Substitutions in a minibinder against a DUF501 domain-containing protein

The target was a DUF501 domain-containing protein from Actinomycetota.

Target sequence: MLTHSDEDRLVVEAQLGRELRGDWAVVRRCHLGVPMAIESYPRTPDGAPFPTLFWLTCPVLAKRAGRLEGDGWMAALTERLEAEGNLRARLARAIERYRARRDAHEPVQGGGGPPGGGPDRVKCLHAHLAHELADPPNPIGALTLAAAGYPDCREPCFRVVEPG

Starting binder sequence: MKKKLSEEEVEEYSKKLRKVAKKVKRKKFKKKFLKKLAKKAKSKKLKKQLKLFERMVVAAAYVGFSKEQLKDIVIWLYSYSPDPLELLNEFA

Structure prediction before any mutation:
């Protein structure tokens, strides 16, 4: 069962800049104990499918992932998947683990593929990062995390400047 | 045509990456590591490549990448610049 404390709710909602509804839990924390990734139930309170299983909540990594996307990393990693069958096979296994874990909560009828793309295409670095942090291994997530770097924050990030 | 790393070279560099990552967890070594990288950053292109190398080594220190993931990282670094892999020889 996916549960979270009131304290974690306040921190994660501040990190994402929005309210979260439904069931979710923190599945990865940084070196300062701050949430980095959450796992969400695959159905909204209204009963609609919610196919995104893992969410990246670390604002430092989210910003760095966006910069890597702007620098063309999704296309570069897609080219590498085309060139390296072993890498592609390992990504396919990571996608299968992702789907199995999501379906263990509740099967999602008519749900699309994972938000990071299939085994031959990289569609979202944030999704792959969240997967690697929550439930490694994801080889694209690992490469993305290595390129983004581990956040070596000196102070917790939960005092976000924007919502004020 | 760019030369590909052999499987033996990938294995060797992945082990060196893990060794350097373990050393970077120590404050004194990390300080020397960062200072040396700053001295080597002579151009905008090299500065960007060394920043990527720095990030990958630091991530390897904290994330605990698997042997296969370290090999993926080595191949990636080599694809963009052989200079960061030469640094593993220096620091390992």
């Amino acid at each position: 069962m996916l549960t979270h404390s009131d304290e974690d709710r306040l921190v994660v909602e501040a990190q994402l800049g929005r309210e979260l509804r439904g069931d979710w839990a923190v599945v990865r924390r940084c070196h300062l104990g701050v949430p980095m990734a959450i796992e969400s139930y695959p159905r909204t309170p209204d009963g609609a499918p919610f196919p995104t299983l893992f969410w990246l909540t670390c604002p430092v990594l989210a910003k760095r992932a966006g910069r890597l996307e702007g620098d063309g990393w999704m296309a570069a990693l897609t080219e590498r998947l085309e060139a390296e069958g072993n890498l592609r096979a390992r990504l396919a296994r990571a996608i299968e683990r992702y789907r199995a874990r999501r379906d263990a909560h509740e099967p999602v009828q008519g749900g699309g593929g994972p938000p990071g793309g299939g085994p031959d295409r990289v569609k979202c670095l944030h999704a792959h990062l969240a997967h690697e942090l929550a439930d490694p291994p994801n080889p694209i997530g690992a490469l993305t995390l290595a390129a983004a770097g581990y956040p070596d924050c000196r102070e917790p990030c939960f005092r976000v400047v924007e919502p004020g | 045509m760019k030369k590909k790393l052999s499987e033996e070279e990938v294995e060797e560099y992945s082990k060196k990456l893990r060794k350097v990552a373990k050393k970077v967890k120590r404050k004194k070594f990390k300080k020397k590591f960062l200072k040396k990288l700053a001295k080597k950053a002579k151009s905008k292109k090299l500065k960007k490549q060394l920043k990527l190398f720095e990030r990958m080594v630091v991530a390897a220190a904290y994330v605990g990448f698997s042997k296969e993931q370290l090999k993926d990282i080595v191949i990636w670094l080599y694809s963009y610049s052989p200079d960061p892999l030469e640094l593993l020889n220096e620091f390992a």

All structures and binding effects described here, however plausible, were computed rather than measured.

The first mutant, L52V/A59M, was far less likely to bind than the starting sequence, by the model. In the binder's third helix, L52 had rested against target W73 and A147, and A59 against target A146 and G149. The mutant had no reliable docked position. Methionine may have been too large for the space alanine occupied, but the shorter valine could also have contributed.

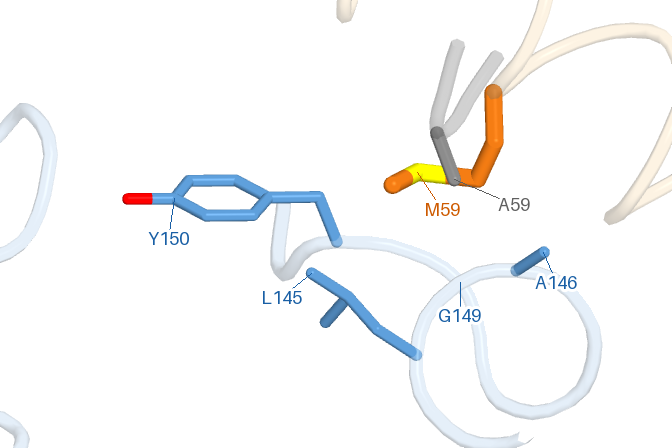
A59M beside target L145, A146, G149 and Y150, with the old side chain in gray, the new one in orange and target residues in blue. Dashes in these pictures mark polar contacts in a single prediction; only those that persist from model to model count as bonds in the text.

Q69D, in the binder's fourth helix, left predicted binding unchanged. Glutamine had donated a hydrogen bond to target E132. Aspartate instead placed a negative charge near E132 and formed a salt bridge with target R90, while binder E68 lost its own bridge to R90. The gains and losses may have cancelled, and the starting sequence remained the parent sequence.

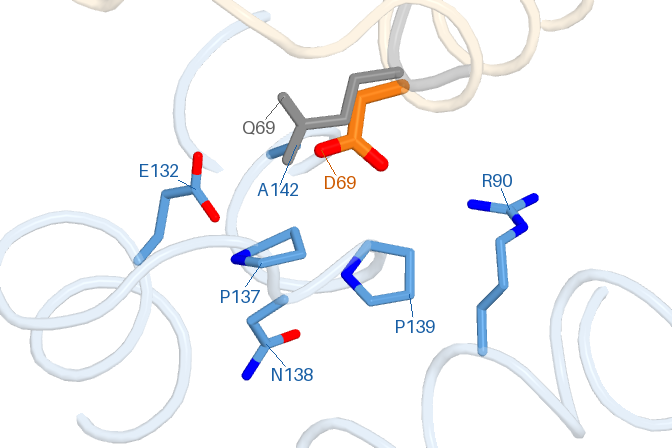
Q69D with target R90, E132, P137, N138, P139 and A142.

A59S/Y80R was predicted to strengthen binding and became the parent sequence. Serine kept position 59 small and added a hydroxyl that hydrogen-bonded to the backbone of target L145 and Y150. Nearby, binder V58 gained contact with target D152, and binder Y62 with target H31 and D152. Binder position 80 had no persistent contact before or after, so serine was the likelier cause, although it was not tested alone.

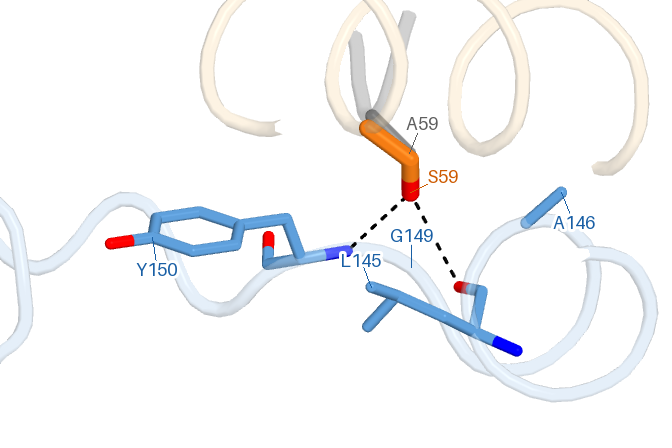
A59S with target L145, A146, G149 and Y150.

With F65I/D72F, predicted binding was greatly reduced, and the substitutions were discarded. Binder F65, in the loop before the fourth helix, had lain against target A142 and L145. Binder D72 had formed a salt bridge with target R90 and touched L143. The model could not place the mutant with confidence. Losing either the aromatic loop contact or the charge pair could have been responsible.

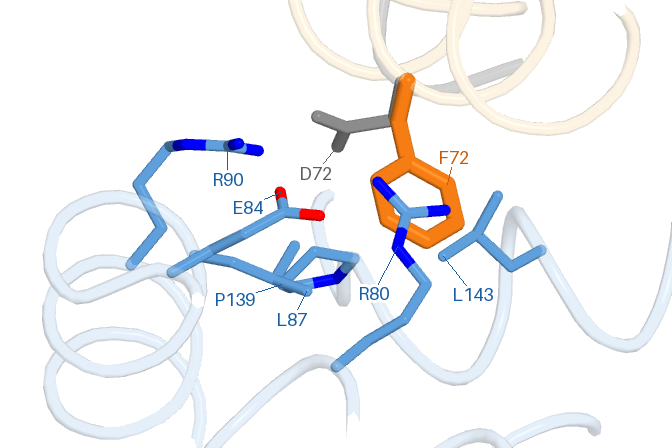
D72F, overlaid on the earlier design's pose, with target R80, E84, L87, R90, P139 and L143.

Q69F was predicted to weaken binding sharply and was rejected. Phenylalanine touched target A142 and L143 but could not make glutamine's hydrogen bond to E132, and binder E68 lost its hold on target R90. Aspartate had given up the same hydrogen bond without a net cost, so the likelier problem was a bulky ring that offered no polar interaction in exchange.

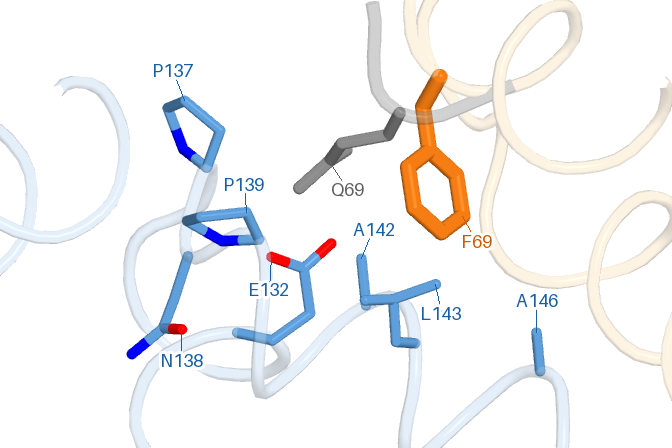
Q69F with target E132, P137, N138, P139, A142, L143 and A146.

L52G/E68Y also made the binder much less likely to bind, by the model, and was dropped. Glycine lost leucine's contact with target A147, and it tends to destabilize helices. Tyrosine at binder position 68 still lay against target R90 but could not form a salt bridge. Binder V58 also lost contact with target D152. The cost could not be assigned to one substitution.

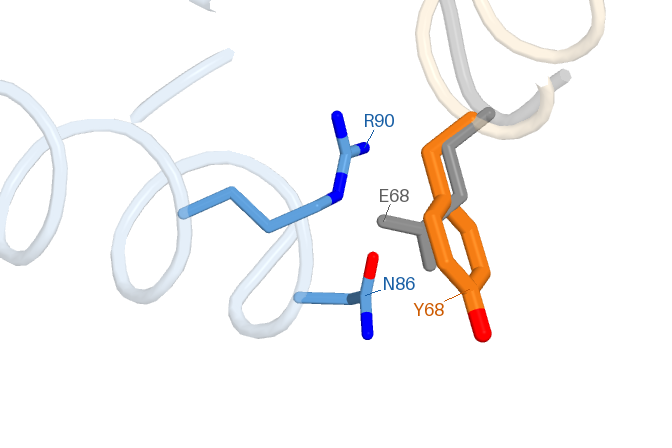
E68Y with target N86 and R90.

Predicted binding was improved by K4H/R55N, which became the parent sequence. Binder R55, in the third helix, had held a positive charge near target R64. Asparagine removed that repulsion, kept the contacts with target A148 and G149, and hydrogen-bonded to the backbone of A147 and A148. A short amide suits a helix end like this one, where backbone carbonyls often lack partners. Binder position 4 made no lasting contact in either form, so R55N probably mattered more, though it was not isolated.

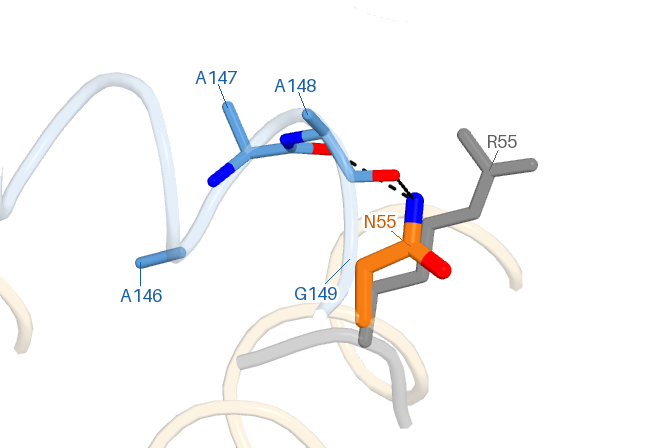
R55N with target A146, A147, A148 and G149.

V58A/V63A made no difference to predicted binding and was not kept. Binder V58 had touched target D152, and binder V63 had touched L145. Both alanines reached target Y150 instead, A58 only faintly. Binder Y62 also lost its contacts with target H31 and D152, and binder L52 its contact with W73, which suggested that these contacts contributed little.

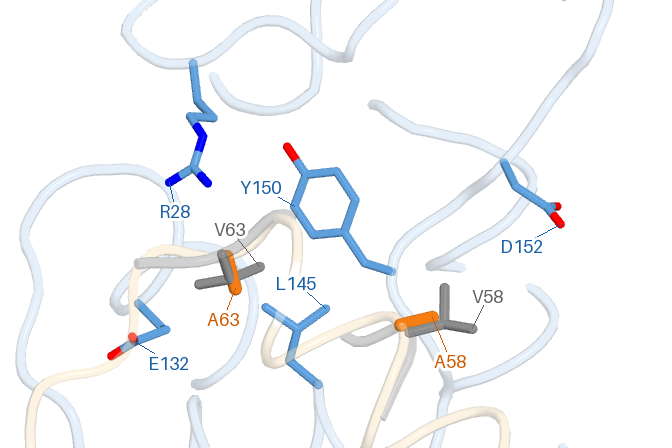
V58A and V63A with target R28, E132, L145, Y150 and D152.

After M56Q, predicted binding was again unchanged, and the parent sequence stood. Glutamine, like methionine, lay against target A146, and the hydrogen bond between the two backbones persisted. Such a bond does not require a particular side chain, which probably explained the tolerance.

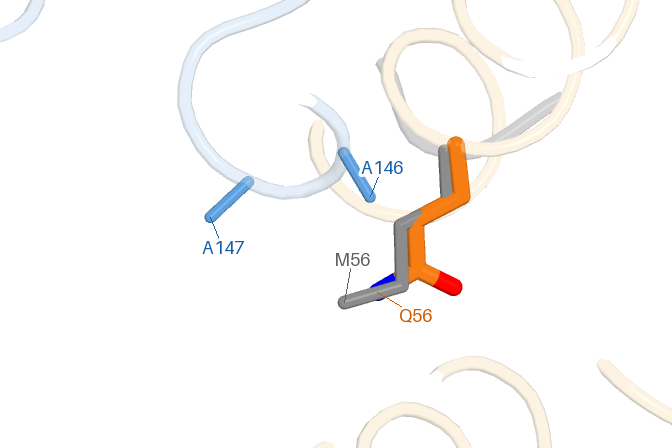
M56Q with target A146 and A147.

The L52M mutant was about as likely to bind as the parent sequence, by the model, and was set aside. Methionine lost leucine's contacts with target W73 and A147 and only grazed A146, while binder N55 lost its hydrogen bond to target A148. Leucine's contacts therefore seemed dispensable. The earlier costs of valine and glycine here may have come from their accompanying substitutions or their poorer fit to a helix.

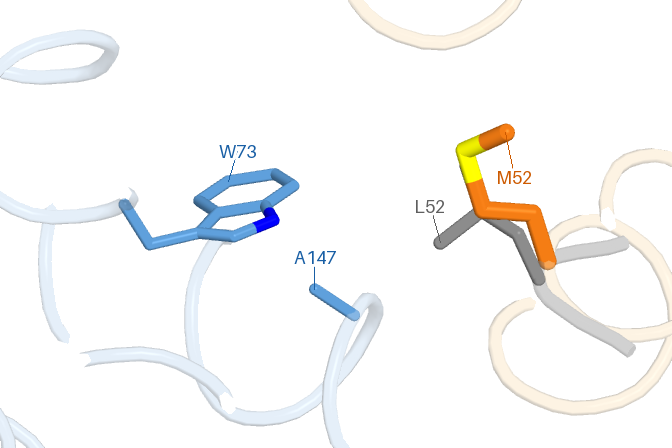
L52M with target W73 and A147.

W76L was predicted to strengthen binding and was carried into the parent sequence. In the binder's fourth helix, tryptophan had spread across target W73, A76, L77, R80 and L143. Leucine kept only the hydrophobic contacts with W73 and L143. The gain belonged to this substitution alone, but the contacts did not explain it. Possibly the smaller side chain fitted between the target helices more easily.

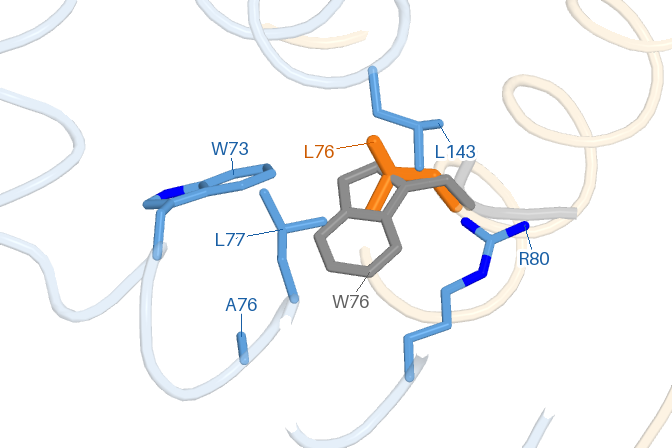
W76L with target W73, A76, L77, R80 and L143.

G64D/I75K had no appreciable effect on predicted binding and was not adopted. Binder position 64, in a loop, made no sustained contact as glycine or aspartate. Binder I75 had leaned on target R80, whereas lysine only brushed R80 and E84 and formed no salt bridge.

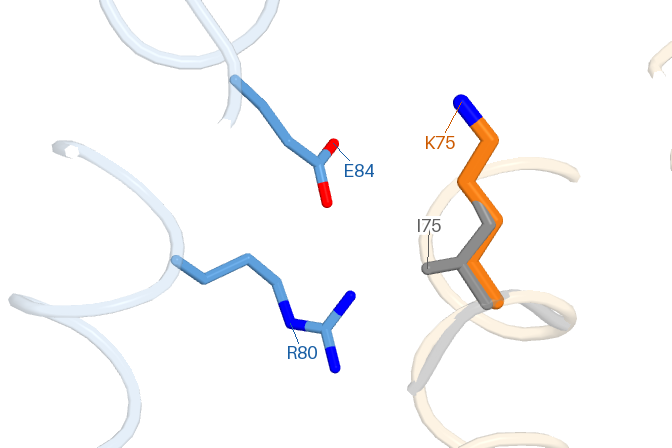
I75K with target R80 and E84.

Predicted binding also held level with S59T/Y62A, leaving the parent sequence in place. Threonine kept the hydrogen bond to the backbone of target Y150 and lost the one to L145, but nestled against L145, A146 and Y150. Alanine at binder position 62 retained only the contact with target Y150, and binder K30 lost its salt bridge to target D152. Either these losses were cheap or threonine's added packing offset them.

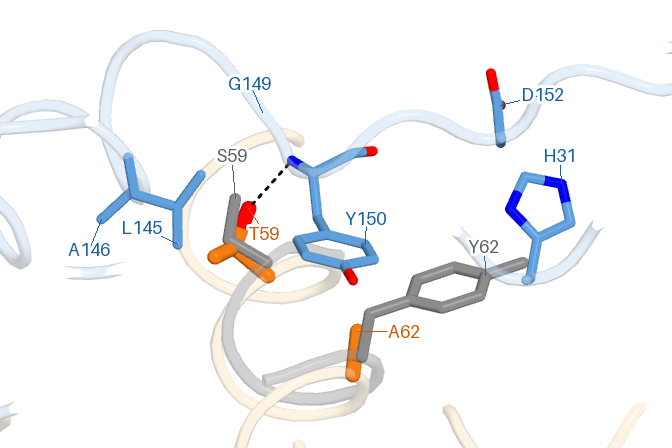
S59T and Y62A with target H31, L145, A146, G149, Y150 and D152.

D72Y was far less likely to bind, by the model, and was rejected. Aspartate had made a salt bridge to target R90, a backbone hydrogen bond with target R80 and a contact with L143, despite lying near the like-charged E84. Tyrosine lost these and simply lay against target L87 and R90. A large neutral ring seemed a poor match for this site, consistent with the earlier mutant containing D72F.

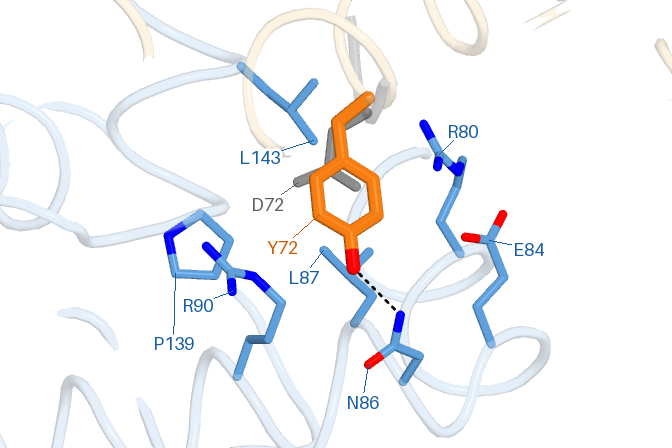
D72Y with target R80, E84, N86, L87, R90, P139 and L143.

D72T reduced predicted binding too, though less severely, and was not retained. Threonine kept the contact with target L143 and hydrogen-bonded to R90, but the salt bridge and the bond to target R80 were gone. A small polar group apparently replaced only part of what the carboxylate supplied.

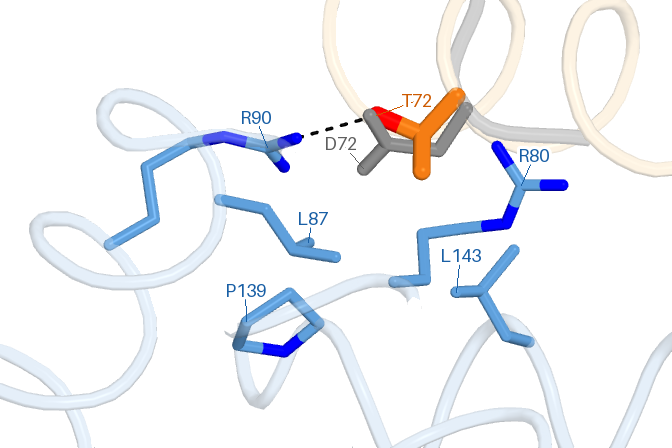
D72T with target R80, L87, R90, P139 and L143.

I75K on its own left predicted binding unchanged, so isoleucine stayed. As before, lysine traded the contact with target R80 for glancing contacts with R80 and E84. This suggested that the earlier double mutant had not concealed opposing effects.

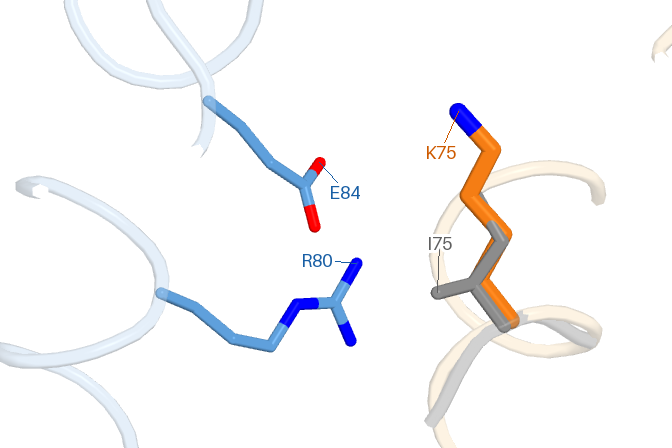
I75K with target R80 and E84.

The best design overall carried K4H/R55N/A59S/W76L/Y80R. By the model, it was far more likely to bind than the starting sequence, and its interface was predicted with confidence. In this complex, the binder's R80 also touched target W73.

Final binder sequence: MKKHLSEEEVEEYSKKLRKVAKKVKRKKFKKKFLKKLAKKAKSKKLKKQLKLFENMVVSAAYVGFSKEQLKDIVILLYSRSPDPLELLNEFA

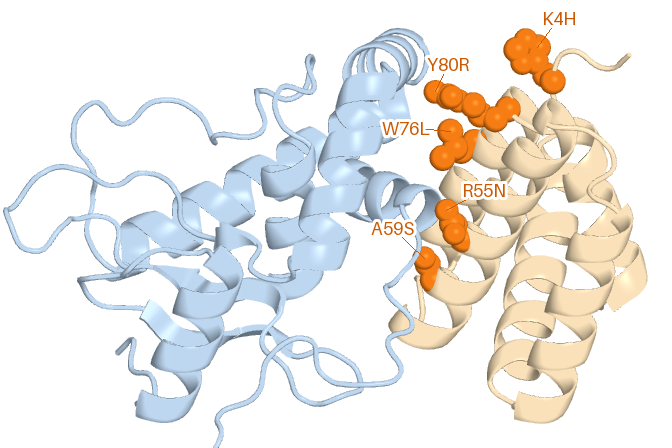
The final complex, with the target in pale blue, the binder in pale orange and the side chains that differ from the start as orange spheres.

The predictions favored small polar side chains facing the target backbone from L145 to Y150, namely asparagine at binder position 55 and serine, or perhaps threonine, at 59, although each arrived with a second substitution. Against target R90 they favored aspartate at binder position 72, with E68 supplying another salt bridge. Binder position 69 accepted glutamine or aspartate, and at 76 leucine was preferred to tryptophan against target W73 and L143. Binder F65 and I73 covered the hydrophobic surface around target A142, L145 and A146, though their individual contributions were not established. Binder positions 56, 58, 62, 63, 64 and 75 tolerated the substitutions tried, and 52 accepted methionine.

The predictions most clearly disfavored aromatic rings at binder positions 69 and 72 and loss of the negative charge at 72. Shortening L52, placing a large residue at 59 and replacing F65 or E68 were also suspect, but appeared only in double mutants.